The target was a MafI family immunity protein from Leeuwenhoekiella.

Target sequence: MFADSLKTKIKELTKEILTDDWKANYSNKNTKSLGIQDAELIISDFLEHREYTCAFEHLEYVISETETQLTGEQAQKMEKLGLSLKMK

Starting minibinder: MVEEIKKLAKELVKNGFSRELLVKVAEKIDELEDPEDALEVLEYLVDLASQKRDMKLTFLVGAVRLVIRQLDEEYYEEAIKISEKLKEAYEKN

A model of the two together, with the target as the first chain:
């Protein structure tokens, strides 16, 4: 029950941030870092195996590495998830 | 190539903040072509992340698991078993 809520929250936030426009814009930066272009697949793999902390941290890694700007609402969602997962 | 990846991962733990090292290690992981080499890398990364409790290495674990799945799905099941150490390390925190 609670794990399903975390899975859903991480999955939805990932889709909200890593949009098709995000993917298109980042390919113009010409980075070949594994785990950035395939971010959604890696996050989904962690979520499928109930590794929610790993999934969330991968999302954090991608945001930081690409310097993706979050809305205030998105930043709050990231902070709340971090607290729920262990005070990152 | 396996030894180079291990060296870079150890350096990443030692320094703990280099995005350039993360990118370089990820590029080397993407170049792995032998699933047995990838499993060796995965086992090393999981063990190191678990011992040092360094969360930055979990990003690389995900990357290696994806590479293994693409190279040989049979080895992917073994990769998941190896990763159980990582879940245990998180639960101890």
């Amino acid at each position: 029950m609670f794990a399903d809520s975390l899975k859903t929250k991480i999955k939805e936030l990932t889709k909200e941030i890593l949009t098709d426009d995000w993917k298109a814009n980042y390919s113009n930066k010409n980075t070949k870092s594994l785990g950035i272009q395939d971010a959604e697949l890696i996050i989904s793999d962690f979520l499928e195996h109930r590794e929610y902390t790993c999934a969330f941290e991968h999302l954090e890694y991608v945001i930081s590495e690409t310097e993706t700007q979050l809305t205030g609402e998105q930043a709050q969602k990231m902070e709340k998830l971090g607290l729920s997962l262990k005070m990152k | 190539m396996v030894e180079e990846i291990k060296k870079l991962a150890k350096e990443l733990v030692k320094n703990g903040f280099s995005r350039e090292l993360l990118v370089k290690v990820a590029e080397k992981i993407d170049e792995l072509e032998d699933p047995e080499d990838a499993l060796e890398v995965l086992e090393y990364l999981v063990d190191l992340a678990s011992q040092k409790r360094d969360m930055k290495l979990t990003f690389l674990v995900g990357a290696v698991r994806l590479v293994i799945r693409q190279l040989d799905e049979e080895y992917y099941e073994e990769a998941i078993k190896i990763s159980e150490k990582l879940k245990e390390a998180y639960e101890k925190n």

All structures and binding outcomes described here were computed rather than measured.

## Variant 1: E84K

E84 sat in helix 5 of the starting binder, which could not be placed reliably on the target. The E84K variant showed far better predicted binding and became the working design. K84 made no lasting contact with the target, so contacts did not explain the gain. Reversing the charge may have suited the target's acidic surface from a distance.

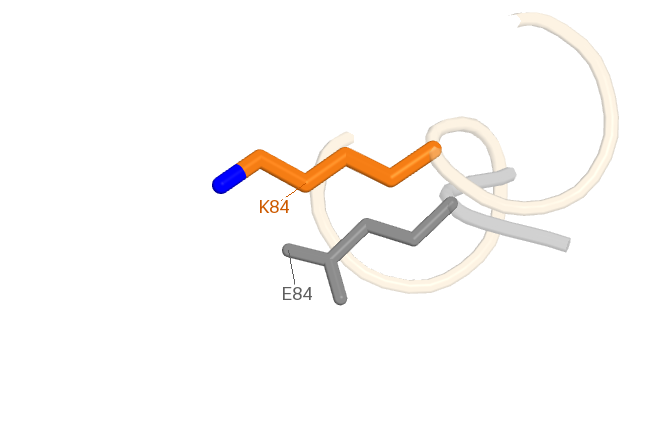
Binder change E84K, with the old side chain gray and the new one orange; target residues, blue in these close-ups, are too distant to appear. Only one of the repeated predictions is pictured each time, with dashes for its possible hydrogen bonds; some don't hold up in repeat predictions, and the text doesn't count them.

## Variant 2: Y76Q

Y76, in helix 5, lay against target D45 and H49 and hydrogen-bonded to both. Against the working design, Y76Q was predicted to bind far more weakly. The complex lost its defined arrangement. Glutamine can form hydrogen bonds, but probably could not replace the reach and flat surface of the ring.

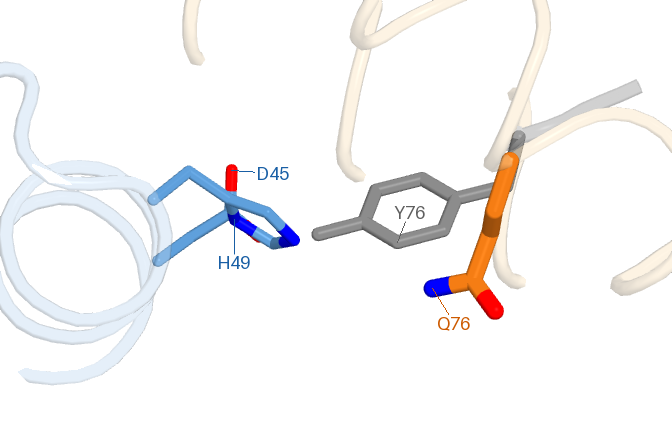
Y76Q with target D45 and H49.

## Variant 3: R69N

R69, in helix 4, formed salt bridges with target D45 and E48. The R69N substitution sharply reduced predicted affinity. No reliable binding mode remained, plausibly because asparagine is too short and lacks the charge to pair with these carboxylates.

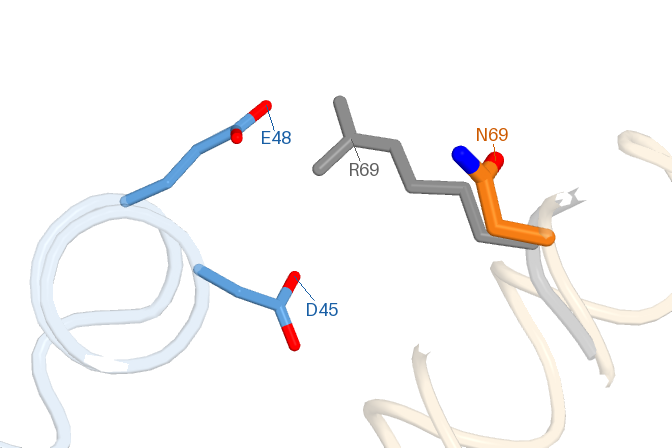
R69N laid onto the earlier design's pose, with target D45 and E48.

## Variant 4: A26H

A26, in helix 2, rested against target S33. The A26H variant was expected to bind about as well as the working design, and was not kept. H26 retained the contact and hydrogen-bonded to the S33 backbone, while binder V23 and R53 gained contacts with target S33 and M87, respectively. Extra contacts did not translate into an advantage.

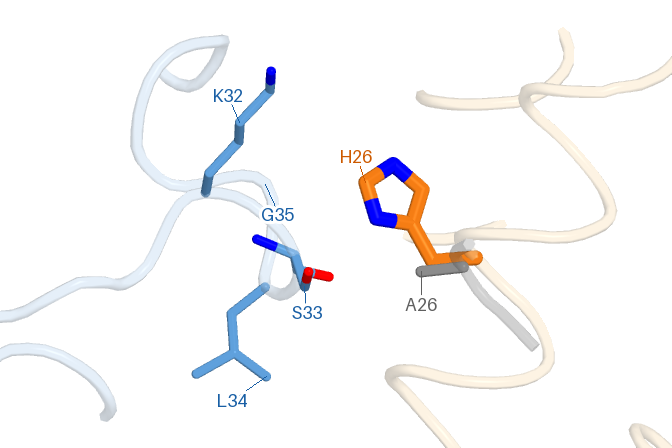
A26H with target K32, S33, L34 and G35.

## Variant 5: K14E/L22A

K14, in helix 1, had no persistent target contact, and L22, in helix 2, grazed target L34 and Y61. With K14E/L22A introduced, the predicted verdict was severe impairment. E14 stayed clear of the target and A22 only brushed L34. Binder F59 lost its contact with target I42, and binder Y76 its packing against target D45. The smaller side chain may have loosened the helices' fit, or the added negative charge may have been unwelcome.

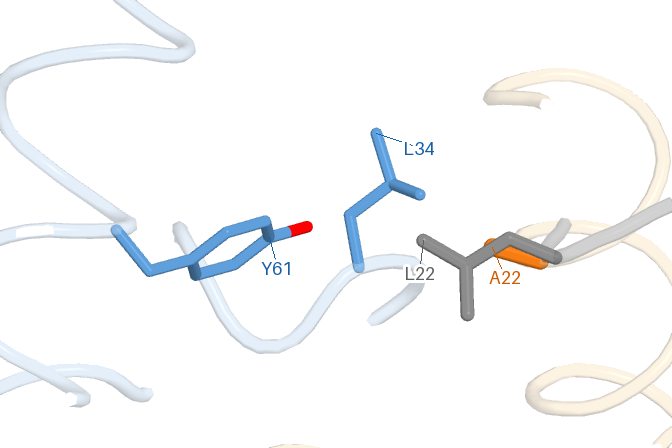
L22A with target L34 and Y61.

## Variant 6: V23I

V23, in helix 2, leaned on target L34. In a word, the prediction for V23I was neutral, and valine stayed. I23 kept that contact and also reached target N30, suggesting room for an extra carbon but no reward for it.

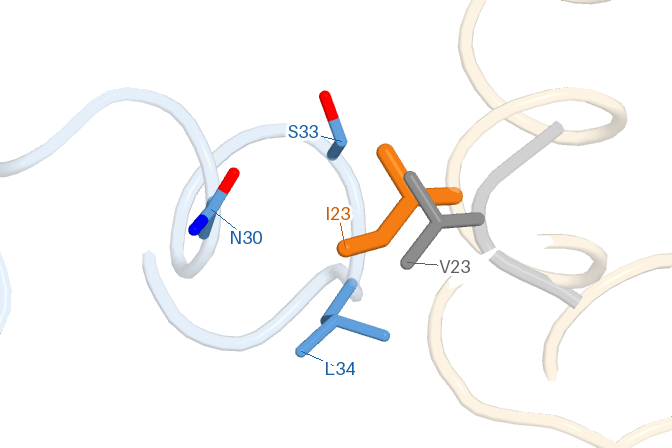
V23I with target N30, S33 and L34.

## Variant 7: I80V

I80, in helix 5, sat against target H49. The I80V variant showed essentially unchanged predicted binding and was set aside. V80 still met H49, and binder R65 gained a hydrogen bond to the backbone of target D45. Either branched hydrophobic residue seemed sufficient here.

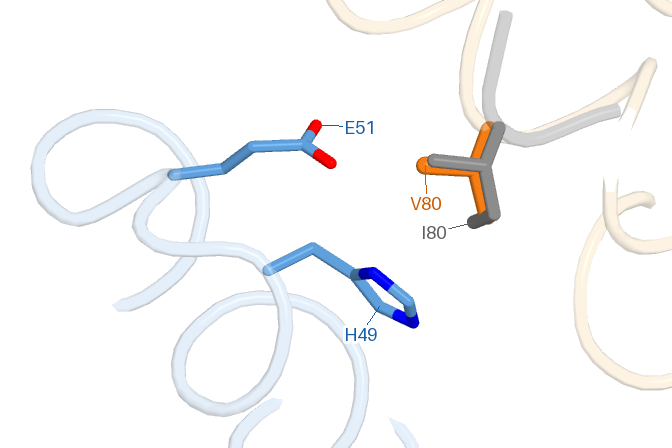
I80V with target H49 and E51.

## Variant 8: F59M/I80K

F59, in helix 4, nestled among target L34, G35, I42, H58 and Y61, while I80 touched target H49. Compared with the working design, F59M/I80K was far weaker in predicted binding. The binder no longer had a dependable placement. Flexible methionine may have filled the pocket less well than a ring, or lysine may have spoiled a nonpolar contact; the pair could not separate these explanations.

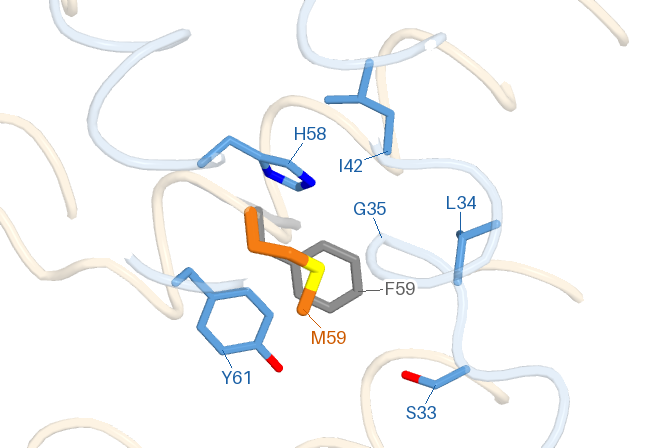
F59M with target S33, L34, G35, I42, H58 and Y61.

## Variant 9: K87M

K87, in helix 5, lay alongside target E51. The K87M substitution greatly lowered modelled affinity. The docking became uncertain. Methionine preserves much of lysine's shape, so the positive charge near E51 probably mattered, even without a salt bridge.

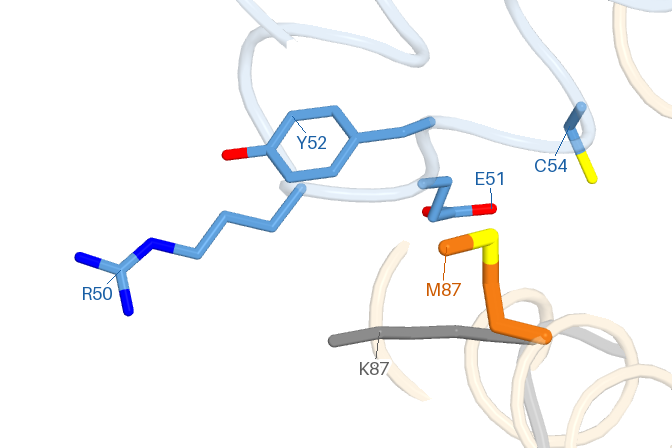
K87M laid onto the earlier design's pose, with target R50, E51, Y52 and C54.

## Variant 10: R69E

This change returned to R69, the helix 4 partner of target D45 and E48. The R69E variant was predicted to bind far less avidly than the working design. Again no convincing complex formed. Glutamate would likely repel both carboxylates, although the asparagine result suggested that losing arginine was damaging enough.

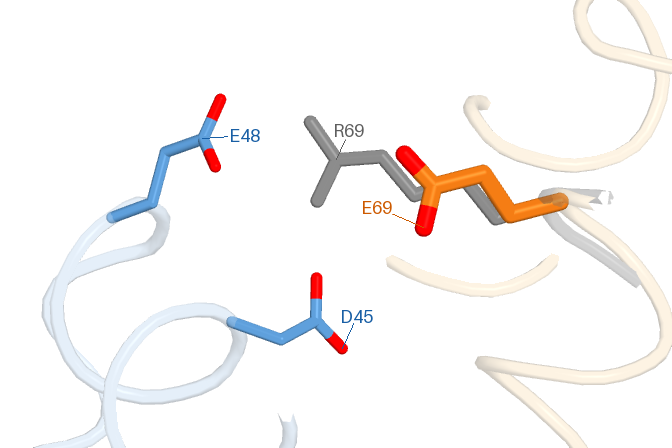
R69E laid onto the earlier design's pose, with target D45 and E48.

## Variant 11: G62W/L66Q

In helix 4, G62 lightly touched target I42 and F46, and L66 pressed against target L41, I42 and D45. For G62W/L66Q, the computed verdict was a large impairment of binding. The binder's position became unresolved. Tryptophan may have crowded a close approach between helices, and glutamine put a polar group on a largely hydrophobic patch. Either could have been responsible.

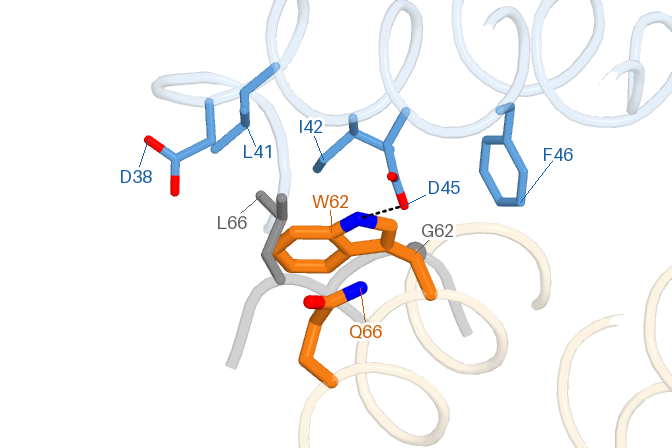
G62W/L66Q with target D38, L41, I42, D45 and F46.

## Variant 12: F59P/R69K

F59 occupied the pocket around target L34, I42 and Y61, and R69 paired with target D45 and E48. Summed up briefly, the prediction for F59P/R69K was much worse. No trustworthy pose emerged. Proline removed the aromatic ring and could have distorted helix 4, so this variant left open whether lysine could stand in for arginine.

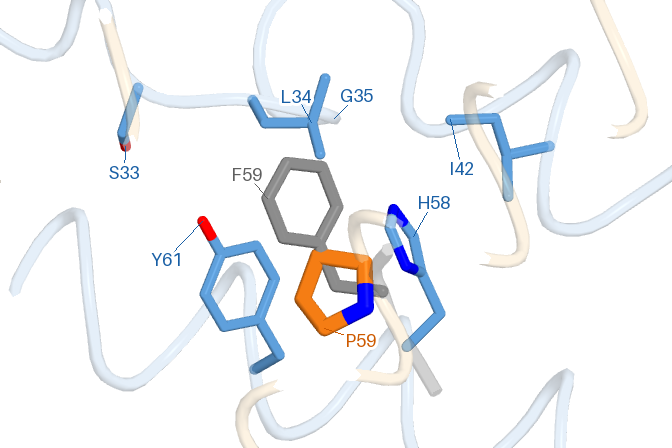
F59P with target S33, L34, G35, I42, H58 and Y61.

## Variant 13: A63K/E73P

A63, in helix 4, made glancing contact with target I42, and E73, in helix 5, had no regular partner on the target. The A63K/E73P variant showed better predicted binding and became the working design, retaining E84K.

K63 hydrogen-bonded to the backbone of target S33, and binder D30 gained a hydrogen bond to the same serine. P73 remained off the interface. Binder R19 lost contact with target L34, and binder R69 lost its bridge to target E48. The new bonds may have helped, but so might removing a negative charge or stiffening the start of helix 5, and neither change was tested alone.

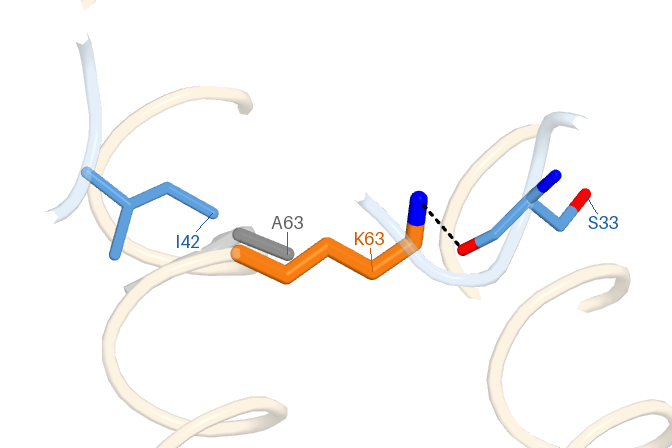
A63K with target S33 and I42.

## Variant 14: E74D

E74, in helix 5, did not consistently touch the target. Against the new working design, E74D was equivalent in predicted binding and was not carried forward. D74 also stayed off the interface, where shortening a side chain while keeping its charge probably mattered little.

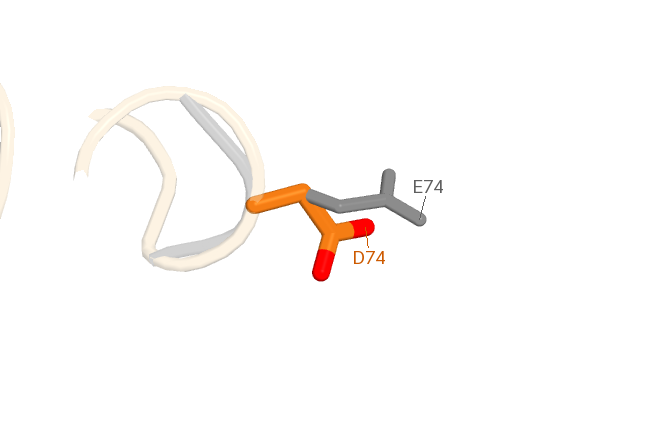
E74D, with no target residue near enough to be drawn.

## Variant 15: R53E/F59H

R53, in a binder loop, formed a salt bridge with target E57, and F59 contacted target L34, G35, I42, H58 and Y61. The R53E/F59H substitutions strongly reduced predicted affinity.

E53 found no stable partner. H59 hydrogen-bonded to target H58 and still touched Y61, but left L34, G35 and I42. Binder K63 gained contacts with target G35 and I42 and a salt bridge with D38. Binder M55 lost target E60 and Y61, and the bond from binder D30 to target S33 disappeared. Charge repulsion and a smaller, more polar ring were both plausible causes.

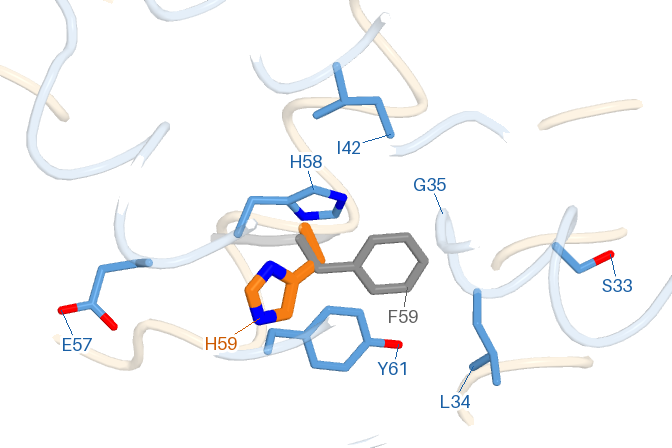
F59H with target S33, L34, G35, I42, E57, H58 and Y61.

## Variant 16: T58Y/Y90I

T58, in helix 4, fitted against target F46 and C54 and hydrogen-bonded to E57. Y90, in helix 5, covered target T53 and C54. The T58Y/Y90I variant was expected to bind much less tightly than the working design.

Y58 touched C54 and E57 but lost F46 and the hydrogen bond, while I90 reached only T53. Binder D30 and K63 lost their bonds to target S33, and binder Y76 its packing against target D45. Such distant losses suggested that the binder had shifted, perhaps from added bulk at 58 or reduced coverage at 90.

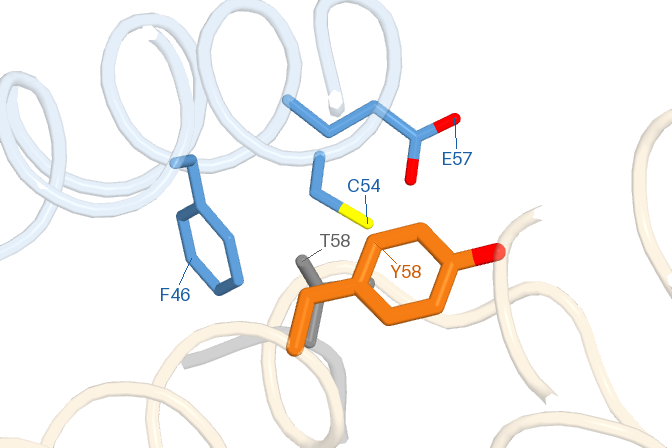
T58Y with target F46, C54 and E57.

## Variant 17: E27Y/F59Y

E27, in helix 2, skimmed target S33, while F59 filled its largely hydrophobic pocket. With E27Y/F59Y introduced, the predicted verdict was impairment.

Y27 lay against target K32. Y59 kept target L34, I42, H58 and Y61, lost G35 and hydrogen-bonded to the S33 backbone. Meanwhile, binder D30 and K63 both lost their bonds to S33. Either tyrosine could have disturbed that network.

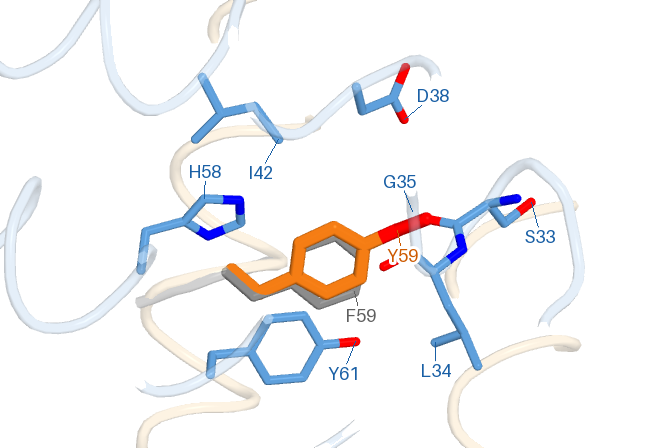
F59Y with target S33, L34, G35, D38, I42, H58 and Y61.

## What the predictions favor

The best design was variant 13, carrying A63K/E73P/E84K. It had a confidently modelled interface and far better predicted binding than the start.

Final sequence: MVEEIKKLAKELVKNGFSRELLVKVAEKIDELEDPEDALEVLEYLVDLASQKRDMKLTFLVGKVRLVIRQLDPEYYEEAIKISKKLKEAYEKN

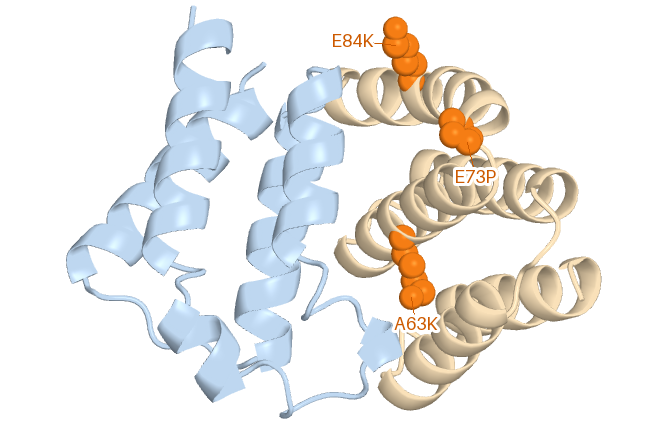
The final complex, with the target pale blue, the binder pale orange and side chains that differ from the start shown as orange spheres.

The predictions favored a hydrophobic center on binder helix 4: phenylalanine at 59 among target L34, G35, I42, H58 and Y61, leucine at 66 against target L41 and I42, and a compact threonine at 58 beside target F46, C54 and E57. Every replacement at these positions fared worse, though always alongside a second change.

Around that center, they favored positive charge facing the target's acids. Binder R19 paired with target E65, binder R53 with target E57, and binder R65 with target D45 and E51. Single changes also supported R69, K84 and K87, although none was a steady contact in the final model.

On helix 5, the favored residues were tyrosine at 76 for target D45 and H49, isoleucine or valine at 80 for H49, and L86 and Y90 over target C54. At the other edge, binder L22 and V23 met target L34, while binder D30 and K63 hydrogen-bonded to target S33.

The predictions argued against removing positive charge near the acidic patches, giving up the ring at 76 and, less conclusively, crowding positions 58 and 62 or making the hydrophobic center more polar. Additional contacts at 23 or 26 alone brought no predicted benefit.